The target was the FLYWCH-type zinc finger-containing protein 1-like from Stegodyphus dumicola.

Target sequence: MPLHYIISQKNRKQLMVKGYIYNFERASAEKSIWKCVEYFTCKCKGRIHTQDDNIILEKSHGHPPNAGKITAKEIMSSIKERAVTTQESTHSLAAVGTIGLPCAVSGHIPPVENIKKIIRYARHTEKCHCIILDVLKN

Starting minibinder: SVDERIAEIVEELIEILEELGFRLVDVEVDDPDPENGERRVRLIFISSSGYFVAIAFTIDENENIIKMQVFVEKDEDN

Predicted structure:
Amino acid sequence: MPLHYIISQKNRKQLMVKGYIYNFERASAEKSIWKCVEYFTCKCKGRIHTQDDNIILEKSHGHPPNAGKITAKEIMSSIKERAVTTQESTHSLAAVGTIGLPCAVSGHIPPVENIKKIIRYARHTEKCHCIILDVLKN
Amino acid sequence: SVDERIAEIVEELIEILEELGFRLVDVEVDDPDPENGERRVRLIFISSSGYFVAIAFTIDENENIIKMQVFVEKDEDN
């Protein structure tokens, strides 16, 4: 079966397999090594190695798979991409991008008002300056 | 490692913001910049009270946070 990839904002490459999402980590010889995105939130040790678009190694995760979360992530990634590449109104993009979703997916998507804020944030960082806070000096 | 440091920072931010009534809705960790190895991290939190908080930071190869940005938006009253 072909592997399911998505390129997120800023050319970040993600792989989606069996209800899990992976960030690209590195290439090594003729294979690619991928790390579970949940590593950064719960230190999940899930890994996948691919070669010629085939899975050649899988390391188990510390959490269950969630297909609805995968679909929700794809939808939100699409909305963020459209926010910076099109001139669709914030209202229209938030509403149209989320119509007709099954409960298993919509439960992982923020309310429309928060999607609008996500859209505004994406457009802001594309064109604007942000306040720099010296909050995490450790 | 840089990845371990990012995970520590994310964990602490989640703990702080959840204590304040926020829920994490997104974490994005960019690939290292090919020229300087710096990594951009973005987190988005929301609260039931209508606050939206986006936190973005840049961390260098030496595990130092070299940039931090916070974006806050609040719902309008209806």

None of these binders was made or tested, so every structure and binding outcome here is a prediction.

Introducing E28I gave a decline in predicted binding. In the starting design, E28 on the binder's first strand lay against target R12 and formed salt bridges with both R12 and K80. With isoleucine there, the complex could not be modelled with confidence. A hydrocarbon side chain cannot pair with those basic residues, so the missing charge was the likely cause.

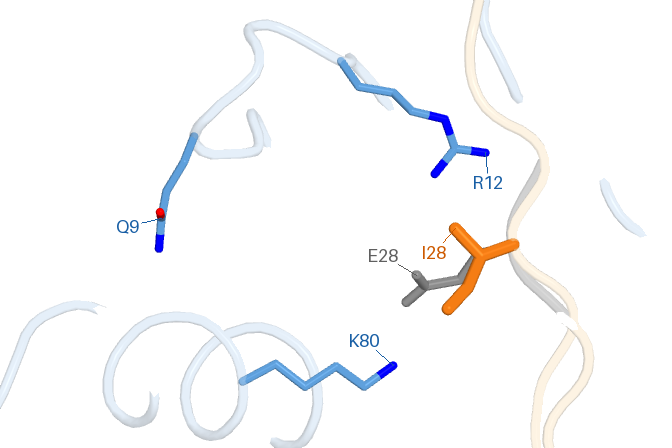
E28I with target Q9, R12 and K80, showing the old side chain in gray, the new one in orange and the target's residues in blue. Each close-up shows one of several predicted models, with close polar atoms joined by dashes; the text goes by what most predictions agree on, which may be fewer bonds.

The variant combining A56E, I65M, M68R and E73Q brought a gain in predicted affinity and became the current lead. On the third strand, A56 had only grazed target Y121, whereas E56 rested against the tyrosine and hydrogen-bonded to it. Binder positions 65, on the fourth strand, and 68, in a loop, had lacked steady partners; now M65 met target L136, and R68 met L136 and K137. On the fifth strand, Q73 stayed against target K117 and exchanged the old salt bridge to R120 for a hydrogen bond to the K117 backbone.

The binder also shifted, bringing its D31 against target R12, F24 and the backbone of K13, while its E11 lost a salt bridge to target K43. Wider coverage of the target plausibly helped, but no single mutation could be credited.

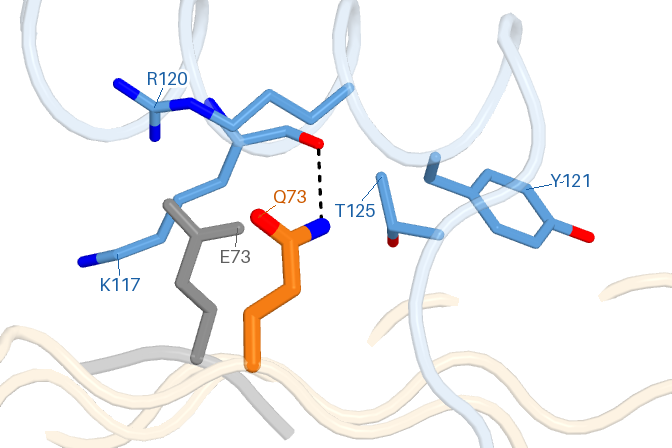
E73Q with target K117, R120, Y121 and T125.

The binder carrying D3I, V29F, E56L and Q69A was predicted to underperform the current lead by a wide margin. Binder D3 had paired with target K35 and, like V29, lain against target F40, while binder Q69 only brushed target L136. No reliable arrangement emerged for the variant. Losing the D3 salt bridge and the hydrogen bond from E56 to target Y121 could have mattered, as could crowding at F40, but these effects could not be separated.

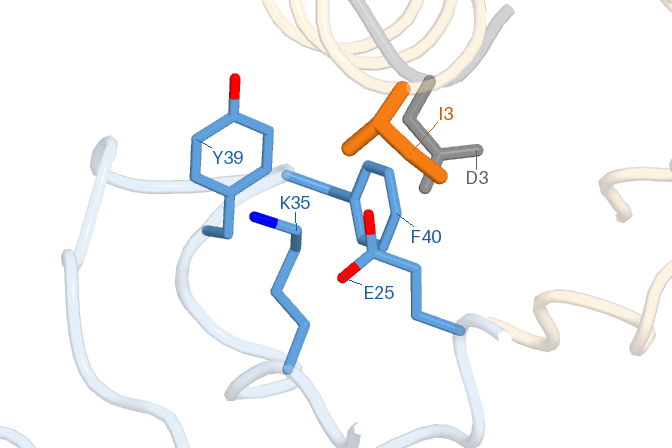
D3I with target E25, K35, Y39 and F40.

As a variant of the current lead, L17H was a weaker binder in the prediction. L17, on the first helix, had made glancing contact with target I132, and histidine found no consistent partner. The binder moved, and its R68 gained a salt bridge to target D134. The contacts explained little, though a more polar residue may have disturbed the helix's packing within the binder.

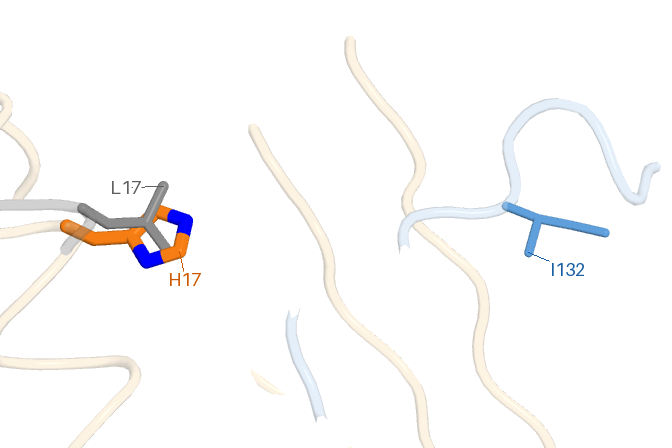
L17H beside target I132.

Our calculations indicated that E56R strongly disfavored complex formation. The glutamate had hydrogen-bonded to target Y121 and lain against it, and with arginine the binder had no well-defined placement. A longer, positive side chain probably suited neither that hydrogen bond nor a target helix already carrying K117 and R120.

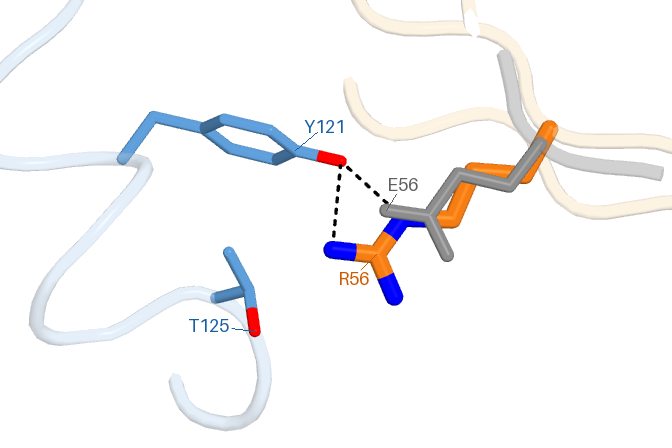
E56R with target Y121 and T125.

V10I was worth a look, because it improved predicted binding, and it was carried forward. Valine at this first-helix position had touched target F40 and T41 only lightly, and isoleucine did the same. The contacts therefore did not account for the gain. Perhaps the extra carbon filled space between the binder's helix and sheet.

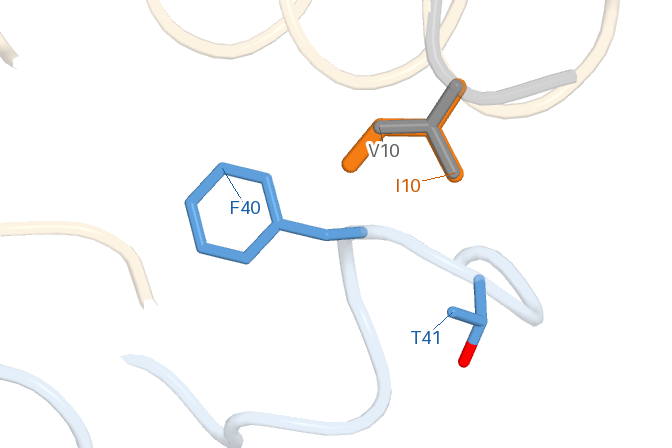
V10I with target F40 and T41.

Introducing D3S produced a steep decline in predicted binding. Near the start of the first helix, D3 had formed a salt bridge with target K35 and leaned on F40, despite the like charge of target E25 nearby. The serine variant gave no trustworthy model of the complex. Serine is short and neutral, and losing the pairing with K35 apparently outweighed any relief from repulsion.

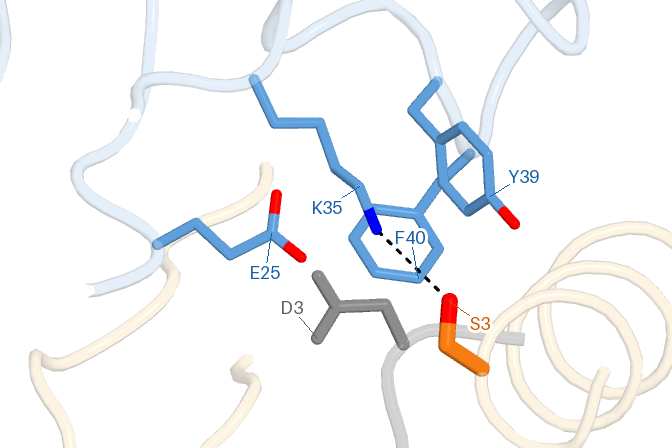
D3S with target E25, K35, Y39 and F40.

Variant R42Q led to a large loss of predicted affinity. R42, on the second strand, had sat close to the like charges of target K10 and R12, so a neutral residue might have seemed preferable. Yet glutamine only skimmed target Y121, and the binder shifted. Its D3 picked up target Y39, but its E28 parted from target R12 and its D31 lost the hydrogen bond to the target's K13 backbone. The arginine may have helped hold those acidic binder residues in position.

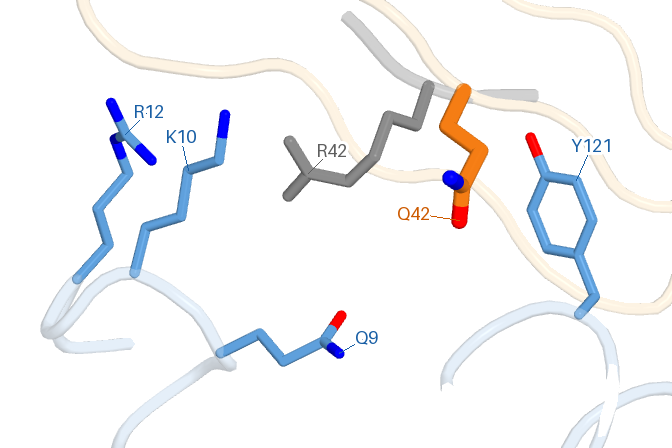
R42Q with target Q9, K10, R12 and Y121.

The binder carrying F52W fell far short of the current lead in computed binding. From the third strand, F52 had nestled against target K117, I118 and Y121, of which tryptophan kept only K117. The hydrogen bonds from binder G50 and Q73 to that lysine also disappeared. The larger ring probably could not settle against this face of the target helix without displacing its neighbors.

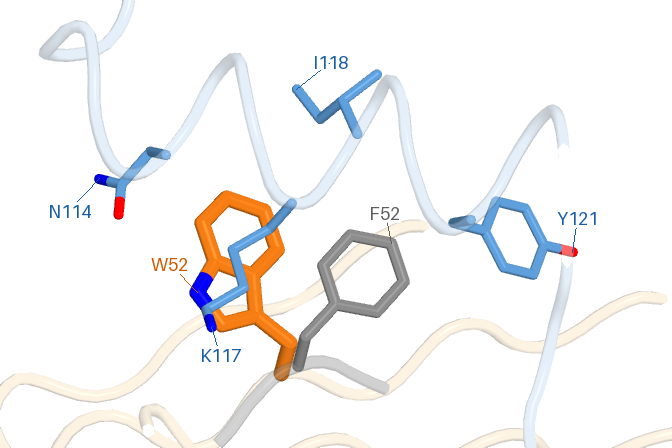
F52W with target N114, K117, I118 and Y121.

As a variant of the current lead, E11K was predicted to be a stronger binder, and it took over as the lead. E11, on the first helix, had already lost its salt bridge to target K43 and retained only marginal contact. Lysine made no lasting contact at all. Any benefit was presumably indirect, perhaps from a better balance of charge along the binder's very acidic helix.

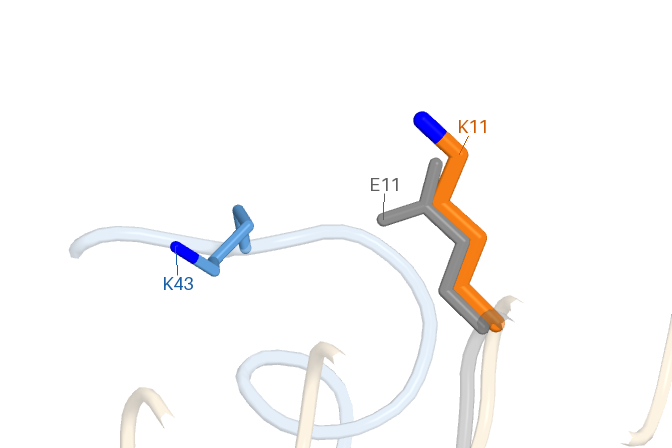
E11K near target K43.

Our calculations indicated that I10R heavily disfavored association with the target. I10 had sat at the edge of target F40 and T41, and with arginine no convincing complex was found. Together with the earlier gain from valine to isoleucine, this suggested a sheltered, nonpolar site that could take a little more hydrocarbon but not a long, charged side chain.

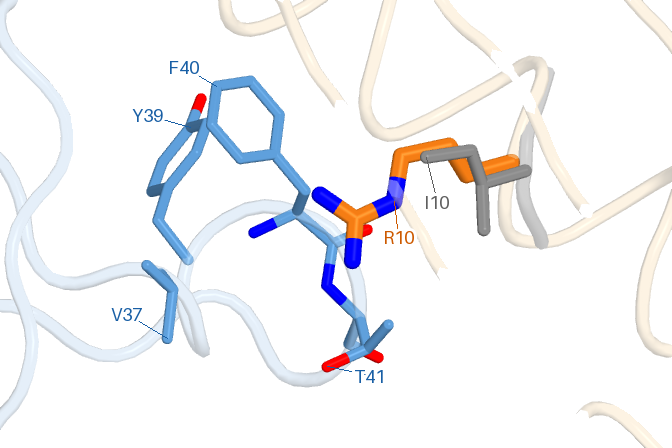
I10R laid onto the earlier design's pose, with target V37, Y39, F40 and T41.

F52L was worth a look, because it left predicted binding about where it was, and the current lead kept its phenylalanine. Leucine held on to target K117 and Y121 but not I118, which binder I44 now reached instead. Binder D30 also lost touch with target N11. Set beside the tryptophan result, this suggested that position 52 tolerated a somewhat smaller hydrophobic group much better than a larger one.

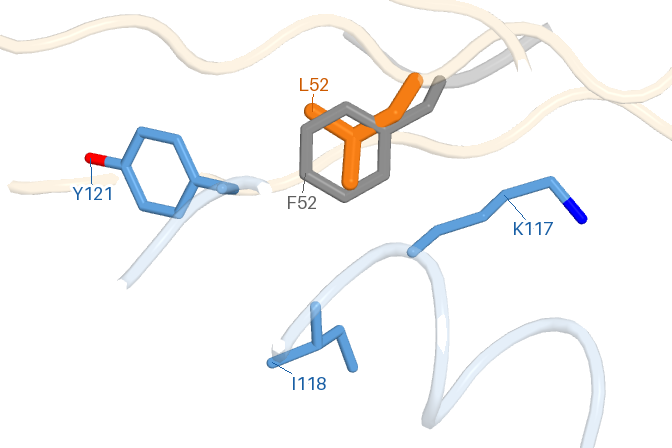
F52L with target K117, I118 and Y121.

Introducing A7V caused a sharp drop in predicted binding. A7, on the first helix, had fitted against target F40 and K43, and valine reached Y39 as well. Binder V29, D30 and D31 gained contacts with target N23, R12 and K13, respectively, but binder D3 lost both its salt bridge to target K35 and its contact with F40. The branched side chain probably levered the start of the helix away, at a cost the new contacts did not repay.

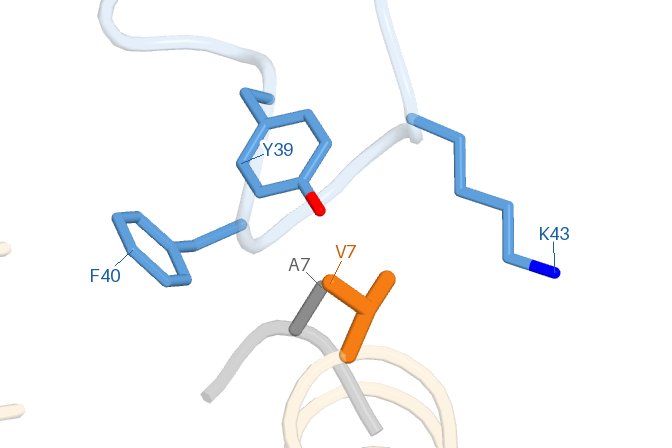
A7V with target Y39, F40 and K43.

The variant with D3E, D30V, R42L and E56M showed a large loss of predicted affinity. In the current lead, D3 paired with target K35, D30 in a loop touched target N11, R42 lay near target R12, and E56 hydrogen-bonded to target Y121. The variant could not be placed reliably. Other substitutions at binder positions 3, 42 and 56 had each fared badly alone, so there were several plausible causes.

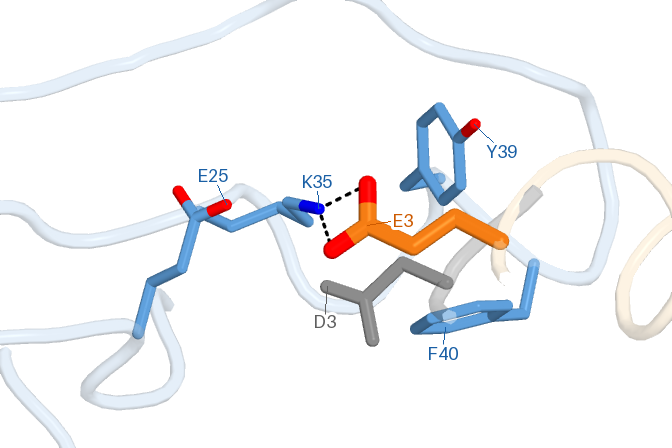
D3E with target E25, K35, Y39 and F40.

The binder carrying D3E, R23K, P32Q and E56D trailed the current lead badly in modelled binding. Binder R23, on the first strand, had no regular target partner, whereas P32 in a loop had rested on target F24 and E25. Every charge was preserved, yet no dependable binding mode emerged. The reach of the acids toward target K35 and Y121 may have mattered, or the proline's shape and rigidity; the combination left this open.

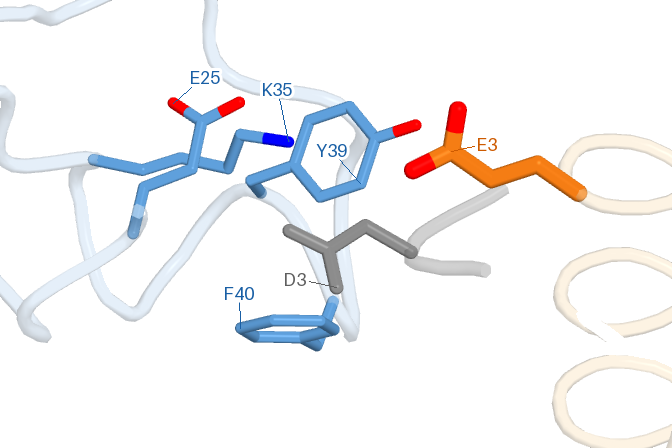
D3E laid onto the earlier design's pose, with target E25, K35, Y39 and F40.

As a variant of the current lead, the combination of V29E, D30T, D77Y and N78Q was predicted to be a far weaker binder. V29, on the first strand, had contacted target F40, and D30 had contacted target N11. In the binder's tail, D77 had formed a salt bridge with target R120 while lying near E113, and binder N78 had just reached that arginine. The variant's position on the target was uncertain. Putting a charge against F40 and removing the tail's salt bridge were both reasonable suspects, though neither was tried alone.

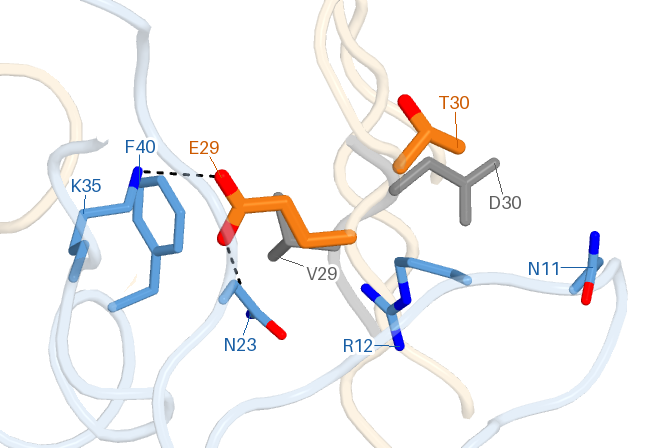
V29E and D30T with target N11, R12, N23, K35 and F40.

Our calculations indicated that A54L strongly disfavored complex formation. A54, on the third strand, had sat directly against target Y121, among binder I44, F52, E56 and F71, which also touched that tyrosine. Leucine yielded no credible bound structure. Most likely the small alanine left room for the ring, and leucine occupied that space.

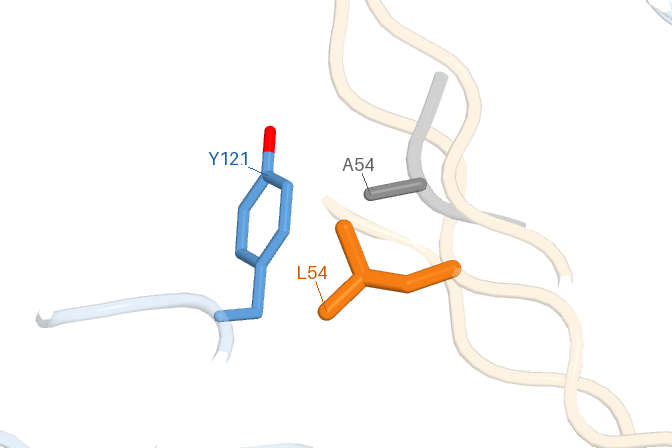
A54L beside target Y121.

The best design overall was the lead established by E11K, carrying V10I, E11K, A56E, I65M, M68R and E73Q. Its predicted binding was far better than that of the starting design.

Final sequence: SVDERIAEIIKELIEILEELGFRLVDVEVDDPDPENGERRVRLIFISSSGYFVAIEFTIDENENMIKRQVFVQKDEDN

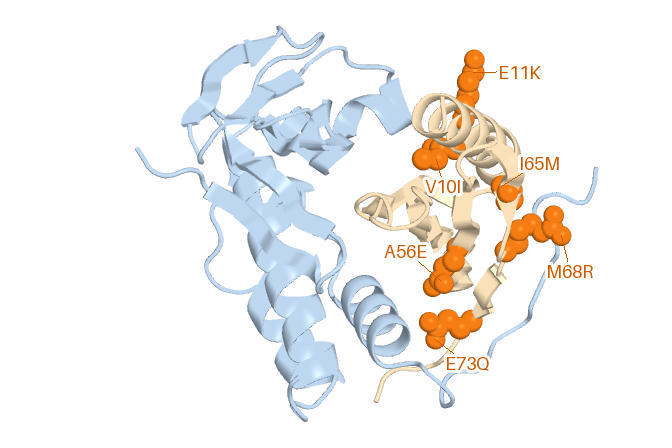
The whole final complex, with the target in pale blue, the binder in pale orange and the side chains that differ from the start as orange spheres.

The predictions favored a binder that fitted closely around the target's aromatic residues F40 and Y121. Around F40, that meant nonpolar binder I6 and V29, a small alanine at position 7, and an aspartate at position 3 to pair with target K35, with isoleucine preferred at position 10 on the rim. Around Y121, it meant alanine at binder position 54, phenylalanine or leucine at 52 and a hydrogen-bonding glutamate at 56, flanked by hydrophobic I44 and F71.

Beyond those patches, the favored design matched basic target residues with acids: binder D26 with target K73 and K80, binder E28 with target R12 and K80, and binder D77 with target R120. The binder's loop from D30 to P32 covered target N11 and F24, while its M65, R68 and V70 extended the interface to target L133 and L136, although their individual contributions were not isolated. Arginine at binder position 42 was worth keeping despite its positive neighbors, and lysine was preferred to glutamate at 11. The changes to avoid, on these predictions, were extra bulk at binder positions 7, 52 and 54, loss of the acid at 3 or 28, arginine at 10 or 56, and histidine in place of the leucine at 17.